Researcher: The target is a PhnB-like domain-containing protein from Pseudomonadota, possibly a single domain of it, with this sequence: MQVEAYLTFAGNCEEALKFYERCLDGRIVALFRYEGSPMDNEQLPPDWKSRVMHATFDAGGTRFMASDGMPGQPAPHYAGFAMSVNIPRDKTLAKQAFNALAEGGQVAVPFEKAFWGAHFGMLTDKFGVPWMVNSED

The starting design is an 81-residue minibinder: GKPIDKTMAKHLLKLFLDIYEWSTGIDLSGVSFRIDDDDIVIITANGHTESFDLNDYEDETKELFKMMSDFYKRLEKLLAQ

Structure prediction before any mutation:
């Protein structure tokens, strides 16, 4: 059994996942657009053809899912959770990931040595996704 | 490839139902599905069932649209009852 996140974006899912490929040295494992799907018919709004119906992203051997949702759904608002990146014994790489994720976003807690000895920081990225980055010796 | 993970399959099947309901306007509140211990998807509506085998798909990265089409075929049979 594994528990995995499912992130919904407001039409910019592919842009966000490509950003995460750079920040986390990750990979878009699969990406399916509404175009070419069984539901790519006259009812599908033209601006939805390029939007992501479903995607799977991997970094460091762990996975999460993402999409642009469905036509008629409200834009997502993220609160009360965070994605966590754990890069043990490599605070330099962890700082690089933190700074990359924070590009165009907002730093909530600067990436620094915490009182429990690990290097830790918190941010909300430019897509509105909240992140924590942690590196223990 | 690996078989599609059962947890992943449940998320995808729910997505397929939601897309179908949005696209067609048909009320699907009477439709349910489950995945049994043999990885068989069982779809129930109007007192009838349809099924297909998740092991017929390599993984979600390559055969998502095939699975979506197969699910809709069964769904449409049930809705015609």

How does it sit on the target?

Modeller: The structures and binding effects here are all computed, not measured. The binder presents two helices. On helix 1, M8 and L12 meet the target's strand residues M65 and H54, while D18, I19 and W22 gather around its loop residue M70. On helix 2, L64 and F65 lie against the target's F32, and F65, M68 and Y72 cover the target loop around P38.

Researcher: What does the substitution F16A do in helix 1?

Modeller: It is predicted to improve binding. The phenylalanine has no steady target contact, and the alanine only grazes the target's M39. Elsewhere, binder T7 and H11 gain contact with target M65, and binder L15 with target M39, while some contacts go, including the salt bridge from binder E60 to target R63. Removing the ring may let the helix settle differently. This variant becomes the current lead.

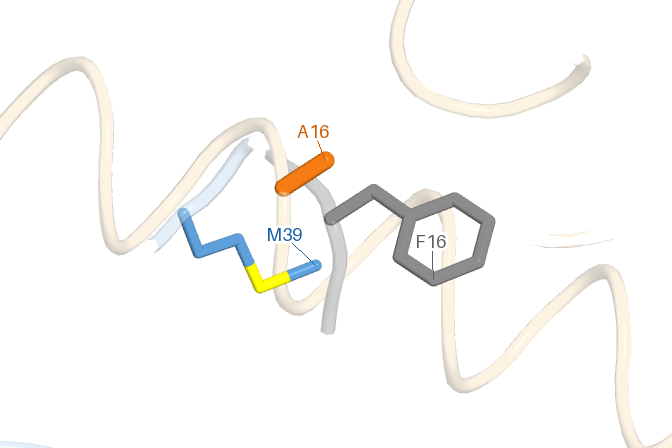
F16A is shown beside target M39, with the old side chain in gray, the new one in orange and the target in blue. Each close-up shows one of several predicted models, with close polar atoms joined by dashes; a bond that most other predictions lack is treated as absent in the text.

Researcher: How does I19Y fare, a turn further along?

Modeller: It outperforms the current lead in silico and is carried forward. Isoleucine touches the target's Y34, M39 and M70. Tyrosine gives up Y34 but also reaches target L44 and P71, and it hydrogen-bonds to N41 and the backbone of M39 and L44. A ring tipped with a hydroxyl seems to suit loops that offer both nonpolar side chains and exposed polar groups.

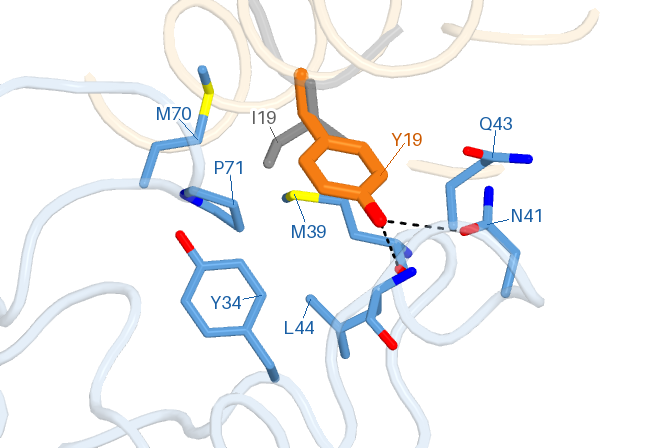
I19Y is shown among target Y34, M39, N41, L44, M70 and P71.

Researcher: And D18V, next door?

Modeller: It underperforms by a wide margin in silico, so D18 stays. Both side chains rest against the target's M70, and the contacts don't explain the gap. Losing the charge, or placing a beta-branched residue in the helix, might contribute.

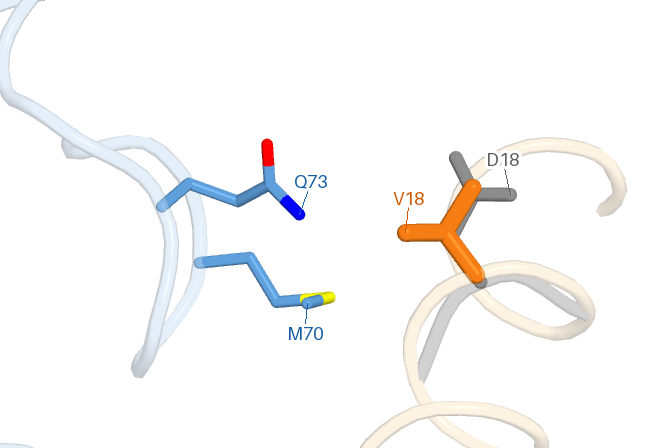
D18V is shown with target M70 and Q73.

Researcher: What happens with F65E on helix 2?

Modeller: The prediction is impaired binding. Phenylalanine lies along the target's G36, S37, P38 and M53. Glutamate keeps S37 and P38 and meets F32, but leaves G36 and M53. Helix 1 contacts shift too, and binder K2 comes near the like charge of target R63. A carboxylate is probably a poor replacement for a ring on this largely nonpolar patch.

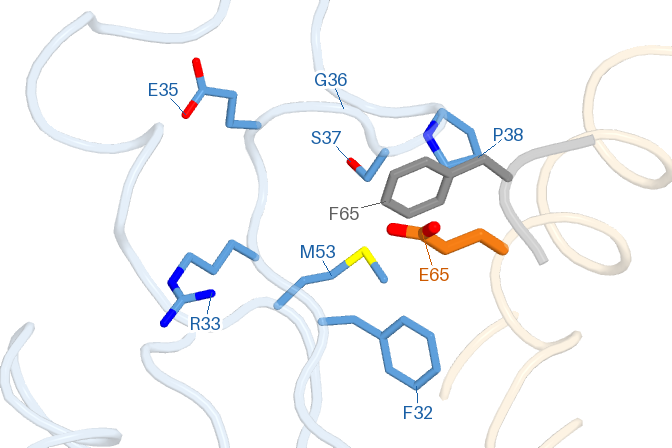
F65E is shown with target F32, G36, S37, P38 and M53.

Researcher: Back on helix 1, what about L15F?

Modeller: It underperforms in silico. Leucine sits among the target's M39, M53 and M70, and phenylalanine keeps these and adds Y34. Some contacts appear elsewhere, but binder L12 loses target M53, and binder Y19 loses its hydrogen bond to the target's L44 backbone. The rigid ring may displace its neighbours.

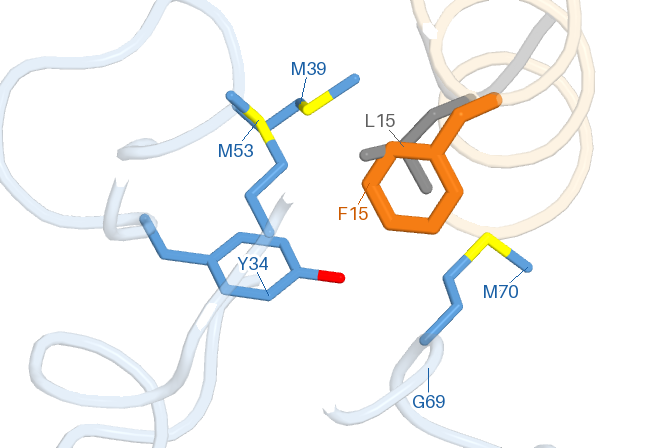
L15F is shown with target Y34, M39, M53 and M70.

Researcher: How does Y19H compare with the current lead?

Modeller: It is predicted to impair binding severely. Histidine still touches the target's M39 and bonds to its backbone, but loses N41, L44, M70 and P71. The smaller ring appears too short to span these loops.

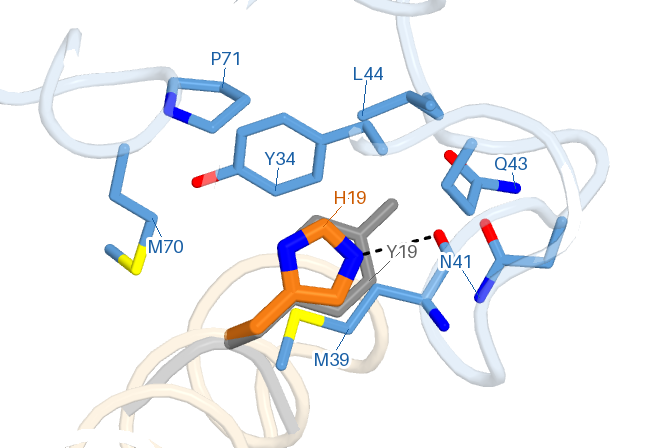
Y19H is shown with target M39, N41, L44, M70 and P71.

Researcher: And Y19W?

Modeller: Tryptophan underperforms tyrosine in silico, though by less than histidine does. It retains the contacts with target M39, L44, M70 and P71 and adds Q43, yet makes none of tyrosine's hydrogen bonds. That suggests bulk supplies only part of what this site favors.

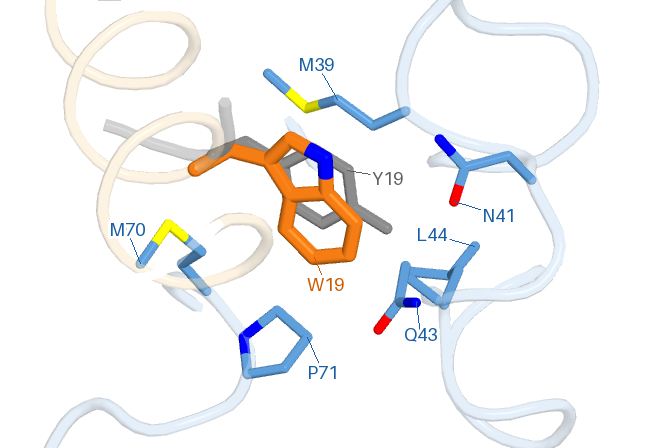
Y19W is shown with target M39, N41, Q43, L44, M70 and P71.

Researcher: What comes of L15A?

Modeller: This step is predicted to impair binding. Alanine loses the target's M53 and only brushes M39 and M70. A methyl group probably leaves unfilled the space that leucine occupies between these methionines.

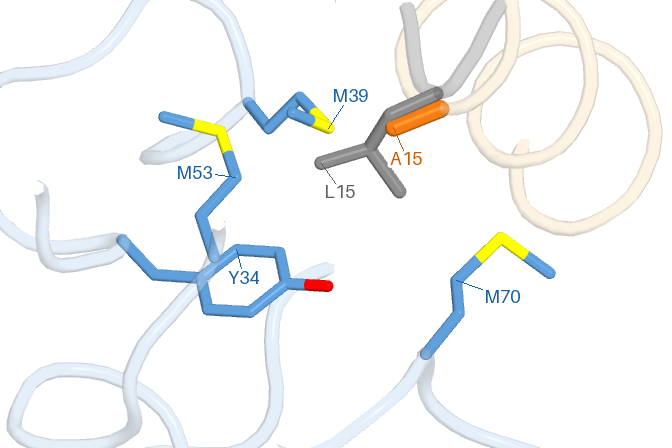
L15A is shown with target Y34, M39, M53 and M70.

Researcher: Where does Y19Q land?

Modeller: It underperforms heavily in silico. Glutamine keeps only a contact with the target's M39 and forms none of the hydrogen bonds, while binder L15 and W22 lose target M53 and G72, respectively. Polarity apparently does little here without the ring's reach and surface.

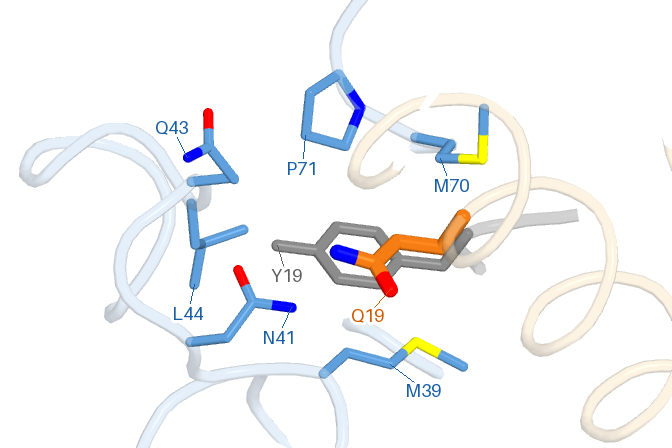
Y19Q is shown with target M39, N41, L44, M70 and P71.

Researcher: What is the effect of W22S, further along helix 1?

Modeller: It is expected to impair binding, so the current lead remains F16A/I19Y. Tryptophan spreads across the target's Q43, M70, P71 and G72, whereas serine just skims M70 and P71. The likely cost is the broad, flat surface that covers these loops.

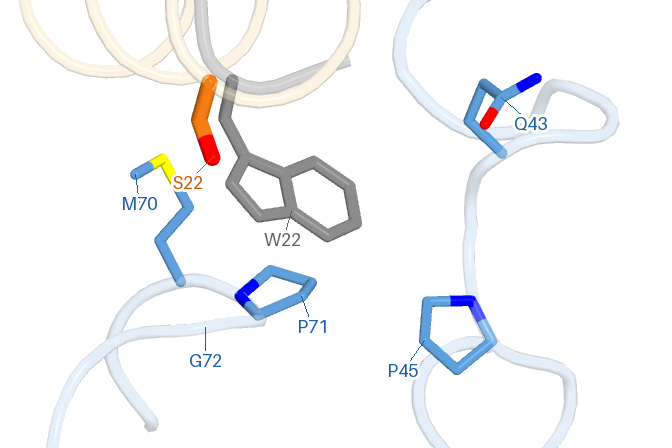
W22S is shown with target Q43, P45, M70, P71 and G72.

Researcher: What about L64V on helix 2?

Modeller: It outperforms in silico, making F16A/I19Y/L64V the current lead. Valine touches the target's F32 as leucine does, and the binder's neighbouring F65 now reaches F32 as well. The shorter side chain may make room for the rings to meet.

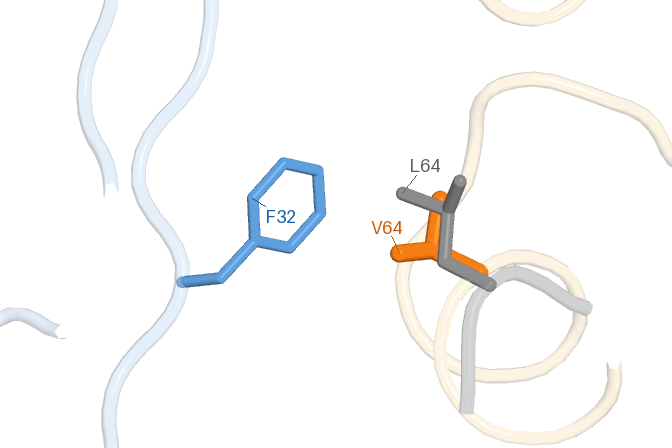
L64V is shown beside target F32.

Researcher: With V64 in place, how does L15F do?

Modeller: Here it is predicted to impair binding greatly. Phenylalanine again adds target Y34, and again binder L12 loses target M53 and binder Y19 its bond to the target's L44 backbone. Binder W22 gains a bond to the target's P71 backbone, as before, but now slips off G72. Crowding remains plausible, though the contacts don't clearly account for the larger penalty.

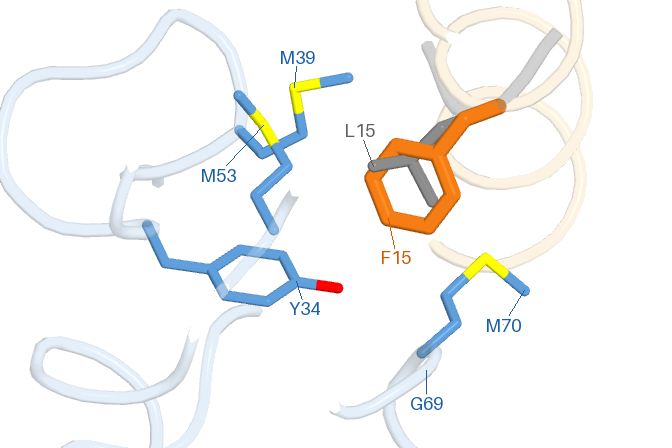
L15F is shown among target Y34, M39, M53, G69 and M70.

Researcher: And the substitution F65S?

Modeller: In silico, it underperforms the current lead. Serine loses the target's F32 and keeps only faint contact with G36, S37 and P38. Binder M68 picks up target M39, apparently without making up the difference. Together with the glutamate result, this points to a preference for a large nonpolar side chain.

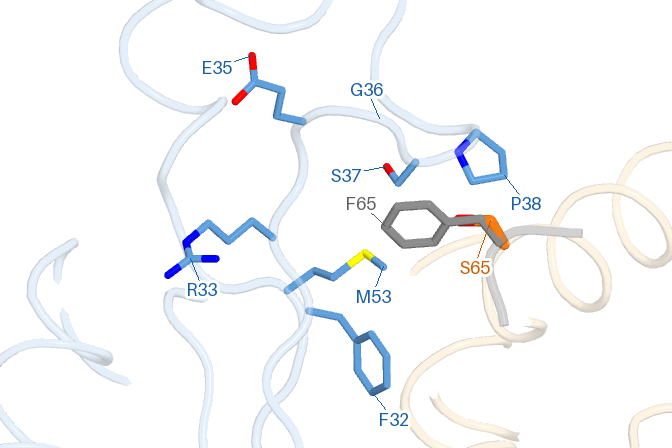
F65S is shown with target F32, G36, S37, P38 and M53.

Researcher: How does W22S behave in this background?

Modeller: Once more, the prediction is impaired binding. Of tryptophan's contacts with target Q43, M70, P71 and G72, serine retains just a light touch on M70. The ring seems useful with either leucine or valine at binder position 64.

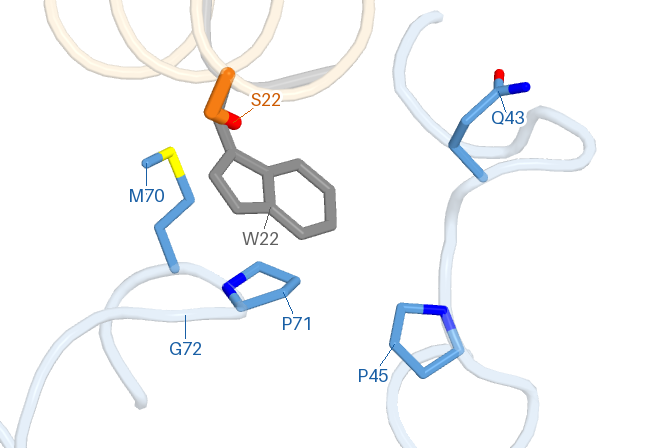
W22S is shown near target Q43, P45, M70, P71 and G72.

Researcher: What does S23T do beside it?

Modeller: Predicted binding is essentially unchanged, and serine stays. Both residues touch the target's Q43, and the added methyl group finds no new partner.

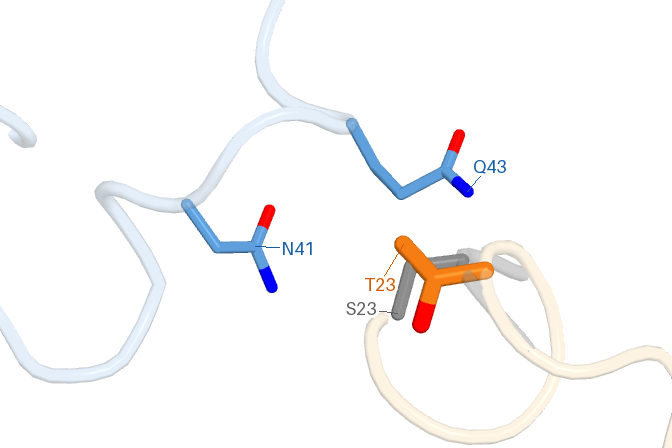
S23T is shown with target N41 and Q43.

Researcher: How does L15K fare?

Modeller: It roughly ties with the current lead in silico, so leucine is retained. Lysine still lies against the target's M39 and M70, and it hydrogen-bonds to target Y6 and S67 and the backbone of M53 and G69. The nonpolar contact with M53 goes, and binder W22 loses target M70. The new bonds may just offset those losses and the cost of partly burying a charge.

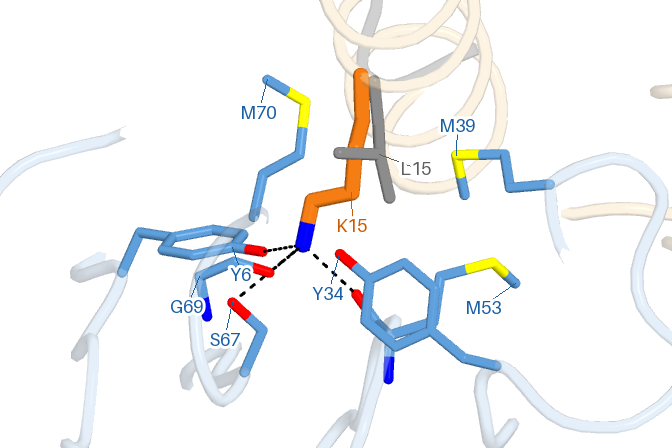
L15K is shown with target Y6, M39, M53, S67, G69 and M70.

Researcher: Which design ranks highest overall?

Modeller: F16A/I19Y/L64V, which far outperforms the start in silico and has a confidently predicted interface. Its sequence is: GKPIDKTMAKHLLKLALDYYEWSTGIDLSGVSFRIDDDDIVIITANGHTESFDLNDYEDETKEVFKMMSDFYKRLEKLLAQ

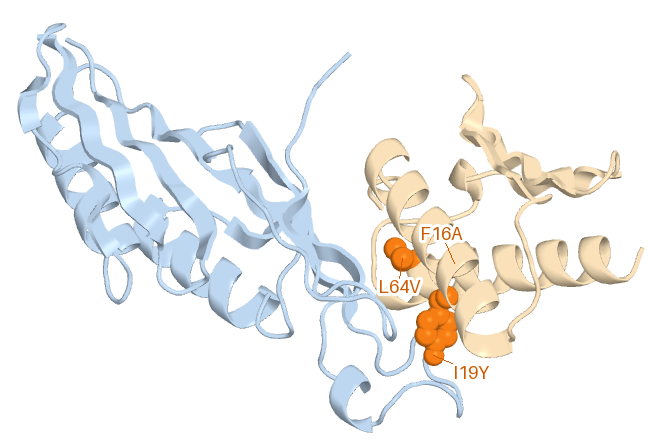
The whole final complex is shown with the target in pale blue, the binder in pale orange and the side chains that differ from the start as orange spheres.

Researcher: So what does this target want from a binder?

Modeller: On helix 1, the predictions favor tyrosine at 19, which both covers the target loops and hydrogen-bonds to M39, N41 and L44. They also favor a broad tryptophan at 22, alanine over phenylalanine at 16, and aspartate over valine at 18. Position 15, among the target's methionines, suits an aliphatic chain with some reach: leucine, or a lysine whose tip finds polar partners.

On helix 2, they favor a compact valine at 64 beside phenylalanine at 65, covering the target's F32 and its loop from G36 to P38. Binder T7, M8, H11, L12, M68 and Y72 also line the modelled interface, and D5 forms a salt bridge with target R63, but no substitution tests them.

The predictions argue against shrinking 15, 19 or 22, putting phenylalanine at 15, trading the hydrogen bonds at 19 for bulk, or replacing the ring at 65 with a small polar or acidic side chain.